The target is a Chitinophaga protein annotated as a regulator of competence-specific genes, or possibly one domain of it. A nanobody is modelled against a site made of an acidic helix and the neighboring strands and loops.

Target sequence: MNEEQLISWVRKCMQPIGPISTRPVMQGQAIYLEGVLFAYAAGEQLWFRTDDESDLVWDAAGSEWLRGTKKDGSATYEPYRSAPESAYTDEKEMRKWAKQGMAAGRRGKKN

Starting nanobody: DVQLVESGGGLVQAGGSLRLSCAASGFTVSDYNMYWGRQAPGKGREWVSGISESGSTTAYASSVKGRFTISRDNAKNTLYLQMNNLKPEDTALYYCARRIEGREVEYMDDLYHWGQGTQVTVSS

Predicted complex (target, then binder):
């Protein structure tokens, strides 16, 4: 799926929960629900927001970390996890993982 | 300094059981998610199990679910892995781990503090 197709898929899957909004970023689209940043569509993949509390769930699913690069060329890992394969083909699976991203996003707003 | 020292490995017949221990120092285990990983000969390190800092959530790789149980003893600052119904494919060096502070590392393995490991060998 290209970026536009990914956003259309997320919007469709999230309809029972609410409307999403998007903002362009350097390499893709930031995705929001209820003012909460919960995901990115970048590089033909979905990346869901994580935090220390939710990392165990993503680790168990075998999800990757979103990688960044610092000025000195060294890697940094952003607090976002790759969507499991089922999230691209099953609406319930996509909502399950999006809810994890929403929960992490909401915890981040409280601090 | 963060230190993790695994013990309890050994040679066991298929179908047998072992209990691994991980003694932690330099931090309190109940303040962090804690993990077990393993590395079979000639292979990369793989995630096996984890327990949340509160202790309320545990998770397992599909290959060990129903056979392995992660637990901890906060008073002893020690993490455990109970391994039942062991199979030859469980043969590996077993490590406990904790997340580092931050995410500014070159390799994903470096997101974790790893112990030295304890060998588990399952004979058929």
């Amino acid at each position: 799926m290209n970026e536009e197709q990914l956003i259309s898929w997320v919007r469709k899957c999230m309809q029972p929960i609410g409307p999403i909004s998007t903002r362009p970023v350097m390499q893709g689209q930031a995705i929001y629900l209820e003012g909460v940043l919960f995901a990115y569509a970048a590089g033909e993949q979905l990346w869901f927001r994580t935090d220390d509390e939710s990392d165990l769930v993503w680790d168990a699913a075998g999800s990757e970390w979103l990688r960044g690069t610092k000025k000195d060329g060294s890697a940094t890992y952003e607090p976002y996890r790759s969507a499991p394969e089922s999230a691209y083909t099953d609406e319930k699976e996509m909502r399950k993982w999006a809810k994890q991203g929403m929960a992490a996003g909401r915890r981040g707003k409280k601090n | 300094d963060v230190q993790l020292v695994e013990s309890g490995g050994g040679l066991v017949q298929a179908g047998g059981s072992l209990r691994l221990s991980c003694a932690a120092s330099g931090f309190t285990v109940s303040d962090y998610n804690m993990y077990w990983g393993r590395q079979a000969p000639g292979k990369g390190r793989e995630w096996v199990s984890g327990i949340s800092e509160s202790g309320s959530t545990t998770a397992y790789a599909s290959s060990v679910k129903g056979r392995f149980t992660i637990s901890r003893d906060n008073a002893k600052n020690t993490l455990y892995l109970q391994m039942n119904n062991l199979k030859p494919e469980d043969t590996a060096l077993y490590y406990c781990a904790r997340r580092i502070e931050g995410r500014e590392v070159e390799y994903m393995d470096d997101l974790y503090h790893w112990g030295q490991g304890t060998q588990v060998t399952v004979s058929s």

Every structure and binding outcome here comes from prediction, and none has been measured. Residues are numbered sequentially along each chain, not by an antibody scheme.

At the start, the binder's CDR1, CDR2 and framework meet the target helix from D52 to A60, while CDR3 reaches target D55, W65, K70 and the stretch around Y77. Each variant is compared with the parent sequence, the best design up to that point.

The first variant combines R99Y and E104W in CDR3. Binder R99 forms a salt bridge with target D55 and rests against W65, while binder E104 pairs with target K70. Together the changes are predicted to weaken binding greatly, and no reliable complex emerges. Trading two charge pairs for bulky aromatics is a likely cause, though their effects cannot be separated.

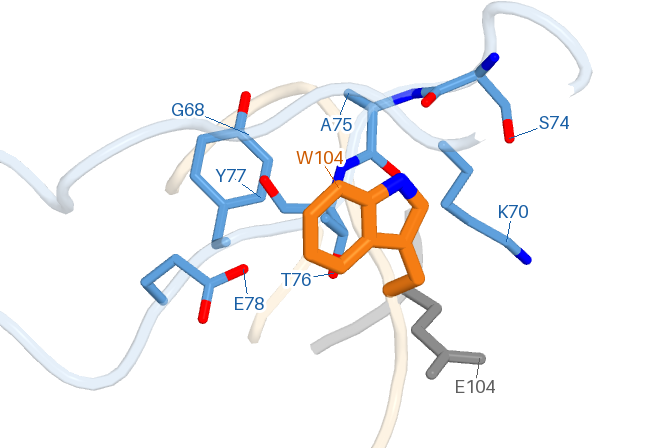
E104W overlaid on the parent pose, with the old side chain gray, the new one orange and target residues, including K70 and Y77, blue. Only one of the repeated predictions is pictured each time, with dashes for its possible hydrogen bonds; a bond that most other predictions lack is treated as absent in the text.

V105T alters a CDR3 valine that lies against target Y77 and shares a backbone hydrogen bond with A75. The change is computed to be strongly unfavorable, leaving the binder's placement uncertain. Threonine is nearly the same shape as valine, so the trouble may be a polar hydroxyl where a methyl group was sheltered.

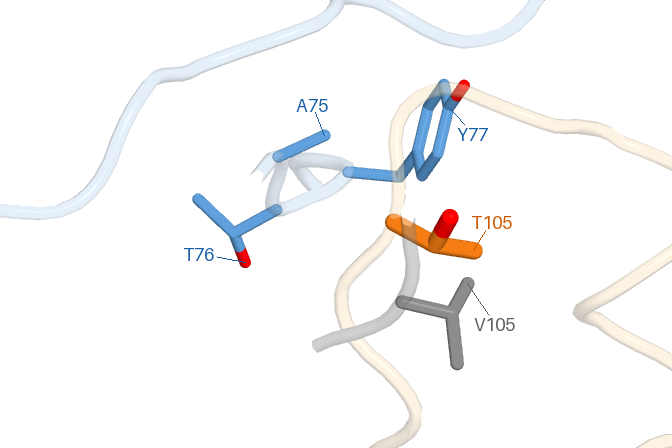
V105T overlaid on the parent pose, beside target A75, T76 and Y77.

In CDR2, T57L replaces a threonine that touches target L56. Predicted binding weakens sharply, and the model finds no dependable arrangement. Although leucine is more hydrophobic, it may be too large for the space beside the helix.

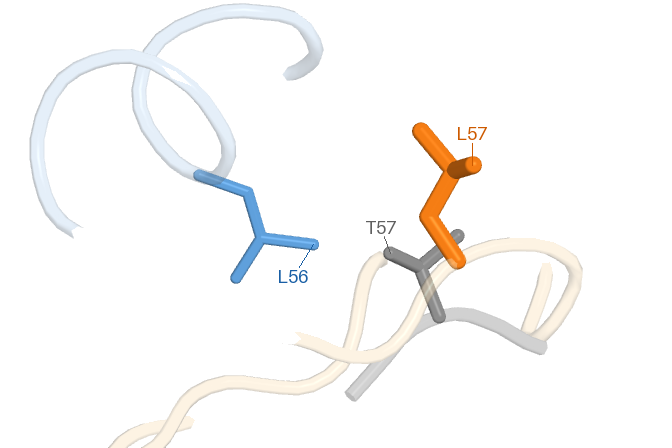
T57L next to target L56.

R103F exchanges a CDR3 arginine that lies along target Y77 and P79, its backbone hydrogen-bonded to T76 and Y77. This variant is computed to be favorable and becomes the parent sequence. Phenylalanine keeps those contacts and adds target W65 and E78, suggesting that a ring fills this largely aromatic patch better than a flexible, charged chain. Elsewhere, binder Y112 gains a hydrogen bond to target W65, binder R99 loses its salt bridge, and binder E53 now sits near the like-charged target D52.

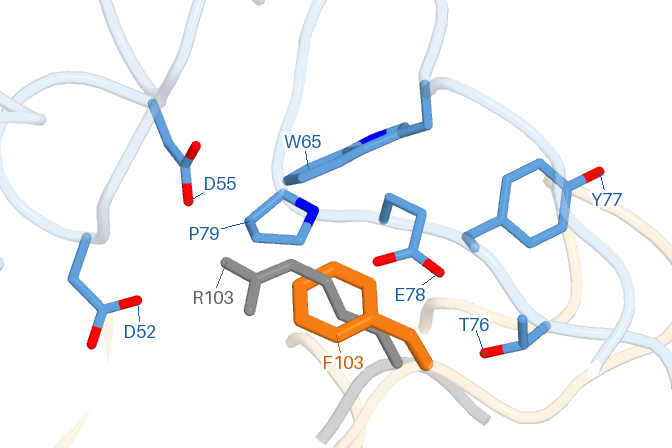
R103F among target W65, T76, Y77, E78 and P79.

Y35L and E53K come next, as a pair. Y35 in CDR1 leans on target L56 and D59, and E53 in CDR2 is the acid close to target D52. The pair is predicted to strengthen binding, and both changes are carried forward. K53 forms a salt bridge with target D52, whereas L35 makes no lasting contact with the target. Turning repulsion into attraction is a plausible explanation, but neither change is tested alone.

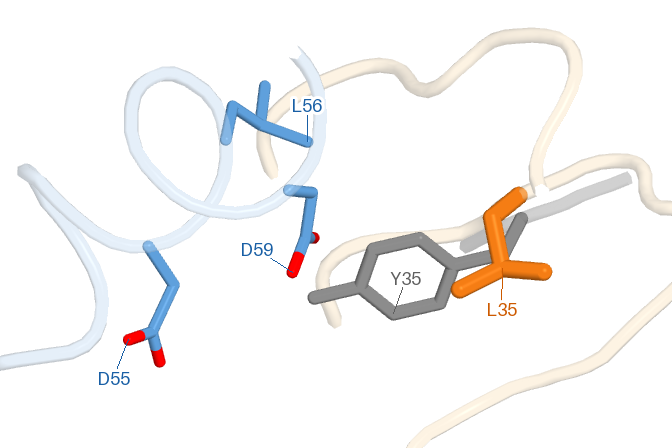
Y35L with target D55, L56 and D59.

A59M lengthens a CDR2 side chain that only grazes target L56 and A60. The computed effect is favorable, so methionine joins the parent sequence. It settles against target L56, V57 and A60, and binder N33 now touches L56 too. The longer chain probably covers a nonpolar patch of the helix that alanine could hardly reach.

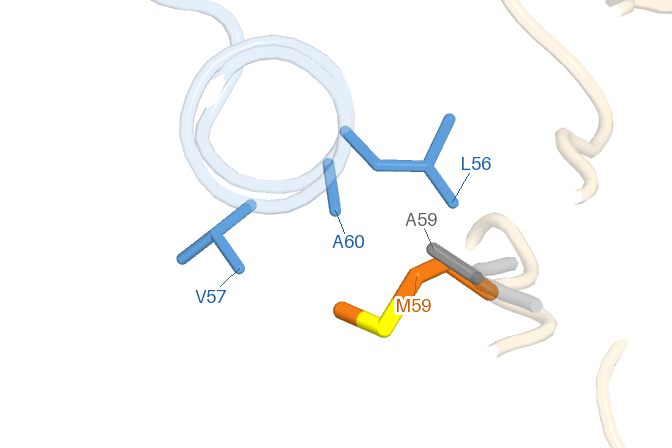
A59M beside target L56, V57 and A60.

N33D modifies that CDR1 asparagine, which also hydrogen-bonds to the backbone of target D52. Binding is predicted to weaken severely, with no trustworthy pose. Aspartate's side chain cannot donate a hydrogen bond and brings negative charge toward an acidic helix, either of which could be responsible.

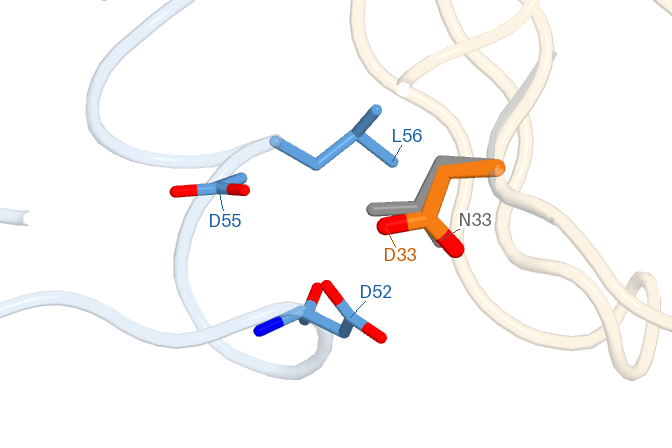
N33D overlaid on the parent pose, near target D52, D55 and L56.

Y112R replaces the CDR3 tyrosine that hydrogen-bonds to target W65. It is computed to be highly unfavorable, and the nanobody cannot be placed with confidence. Arginine can form hydrogen bonds too, but perhaps not with the geometry of a hydroxyl held on a rigid ring.

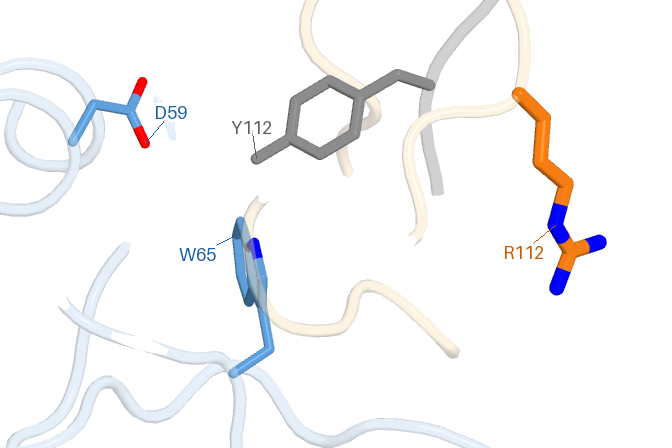
Y112R overlaid on the parent pose, with target D59 and W65.

E104H changes only the glutamate that lies against target K70 and forms a salt bridge with it. The prediction is much weaker binding. Histidine merely brushes target K70 and T76 through E78. Binder F103 loses its backbone hydrogen bonds and N33 its contact with target L56, although binder R99 regains its bridge to target D55. The charge pair with K70 may therefore help hold CDR3 against the target strand.

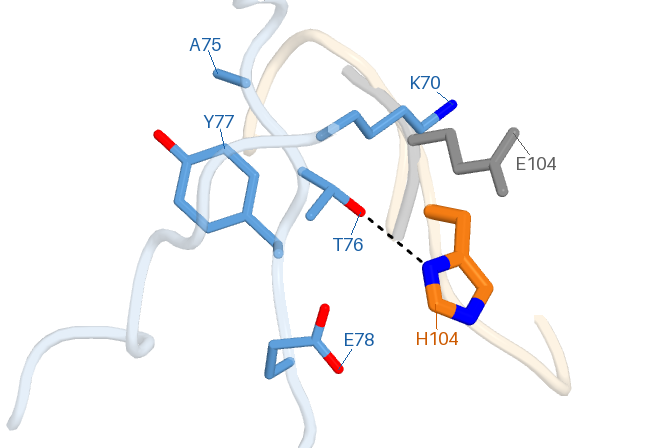
E104H with target K70, T76, Y77 and E78.

V105T returns, now with Y107S. Binder V105 rests on target Y77, which binder Y107 only skims. This combination is computed to be unfavorable. T105 still meets Y77 and S107 remains marginal, so the contacts do not explain the result. A cost for polarity at position 105 would fit both threonine variants, but Y107S may contribute.

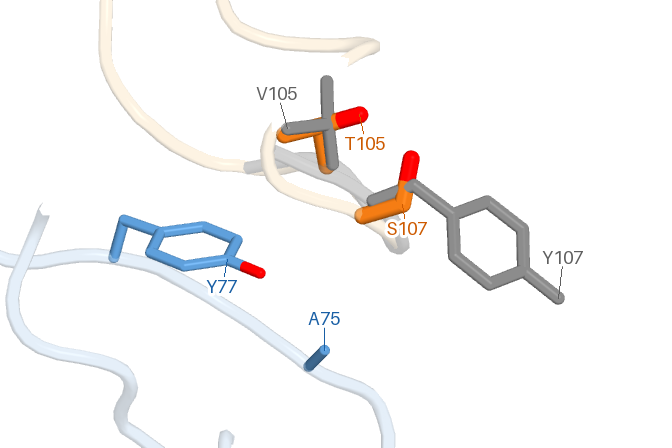
V105T and Y107S near target A75 and Y77.

N33H puts a ring in place of the amide that contacts target L56 and the backbone of D52. It is predicted to weaken binding markedly, and no convincing complex forms. Taken with N33D, this suggests that the position needs both asparagine's compact size and its neutral hydrogen-bond donor.

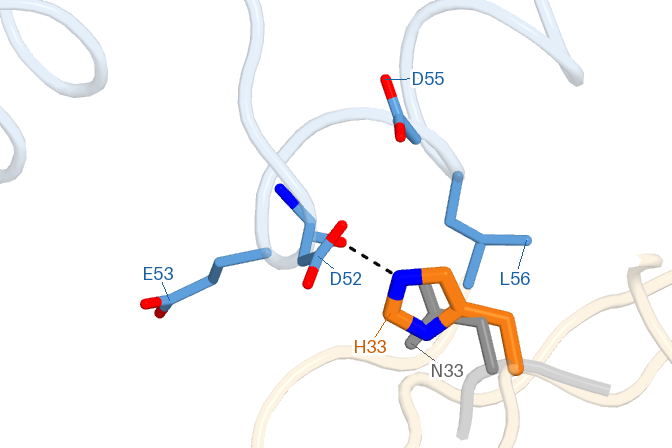
N33H beside target D52, D55 and L56.

With E104L, the binder's salt-bridge partner for target K70 becomes nonpolar. The result is computed to be very unfavorable. Leucine loses K70 and makes only glancing contact with target A75 and T76. As with histidine and tryptophan here, the missing negative charge is the likely problem.

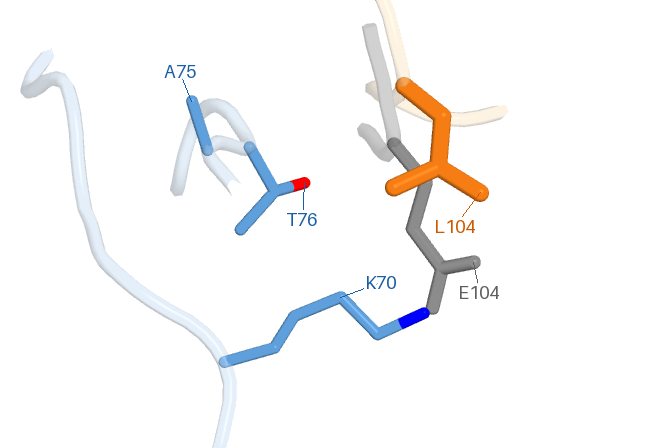
E104L with target K70, A75 and T76.

F103T and M108I alter two CDR3 residues that both press against target W65 and Y77. F103 also covers target E78 and P79, while M108 reaches target E64 and hydrogen-bonds through its backbone to Y77. Predicted binding is far weaker, and the pose is unresolved. Shorter, beta-branched side chains may leave the aromatic patch poorly covered, though either change could dominate.

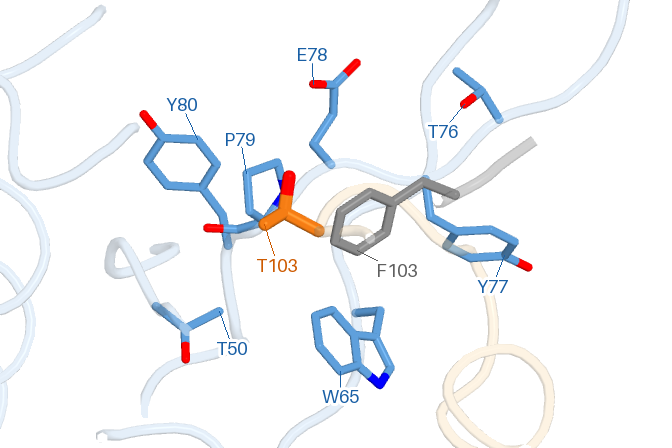
F103T overlaid on the parent pose, among target W65, Y77, E78 and P79.

I51V and M59L are conservative changes in CDR2, where I51 scarcely reaches target L56 and M59 spans target L56, V57 and A60. The variant is computed to be strongly unfavorable. Both new residues keep the same partners, and binder Y112 gains a hydrogen bond to target D59, so the contacts offer no clear reason for the loss.

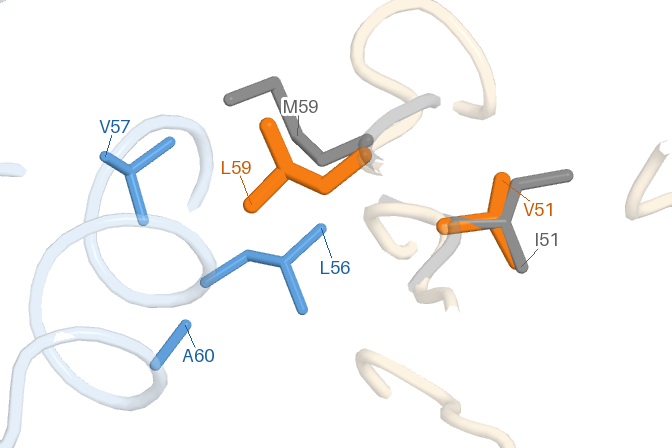
M59L and I51V with target L56, V57 and A60, the parent binder overlaid on the variant's pose.

M108N and L111Y bring polar groups to two CDR3 positions that lie against target W65 and Y77. They are predicted to weaken binding substantially. Y111 retains both contacts, but N108 has no stable partner. Binder F103 loses target E78, binder Y112 shifts its hydrogen bond from target W65 to D59, and binder R99 gains salt bridges to target D52 and D55. Those new charge pairs apparently cannot offset the lost packing, although the blame cannot be assigned to one change.

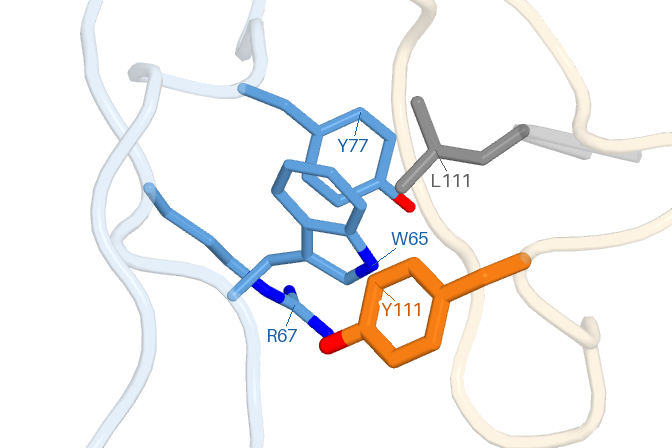
L111Y beside target W65, R67 and Y77.

L111F with Y112F enlarges the leucine touching target W65 and Y77 and removes the hydroxyl from the tyrosine bonded to W65. The computed outcome is heavily unfavorable, with no well-defined binding mode. Crowding at position 111 would fit both aromatic replacements there, and a lost hydrogen bond would fit both changes at 112.

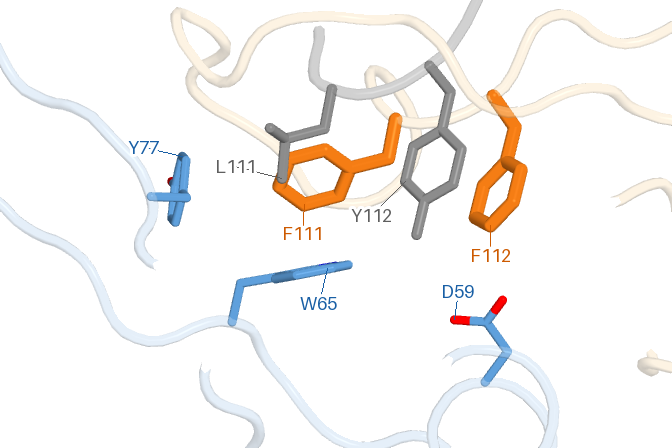
L111F and Y112F with target D59, W65 and Y77.

The best design overall carries Y35L, E53K, A59M and R103F. It is predicted to bind far more strongly than the starting nanobody, with a confidently modelled interface.

Final sequence: DVQLVESGGGLVQAGGSLRLSCAASGFTVSDYNMLWGRQAPGKGREWVSGISKSGSTTMYASSVKGRFTISRDNAKNTLYLQMNNLKPEDTALYYCARRIEGFEVEYMDDLYHWGQGTQVTVSS

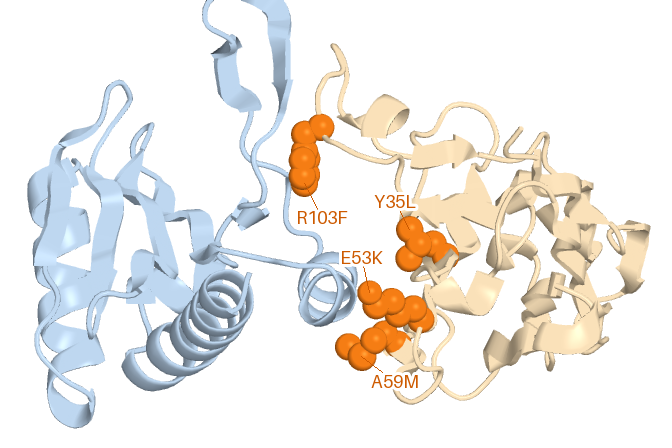
The whole final complex, with the target pale blue, the binder pale orange and side chains that differ from the start as orange spheres.

The predictions favor a binder that covers two nonpolar patches on this target. Around target W65 and Y77, they prefer phenylalanine at binder position 103, supported by nonpolar V105, M108 and L111 and a hydrogen bond from Y112. On the helix around target L56 and A60, they prefer a long, flexible methionine at binder position 59, alongside compact N33 and T57, with framework W47 also in contact. Complementary charges border these patches: binder E104 meets target K70, binder K53 (favored together with L35) meets target D52, and binder E106, never varied, meets target R67.

The same predictions argue against removing the acid at binder position 104, replacing N33 with an acid or a ring, or putting leucine at 57, threonine at 105 or arginine at 112. Less directly, since the evidence comes from paired changes, they also discourage shortening either M59 or M108 and placing an aromatic ring at 111.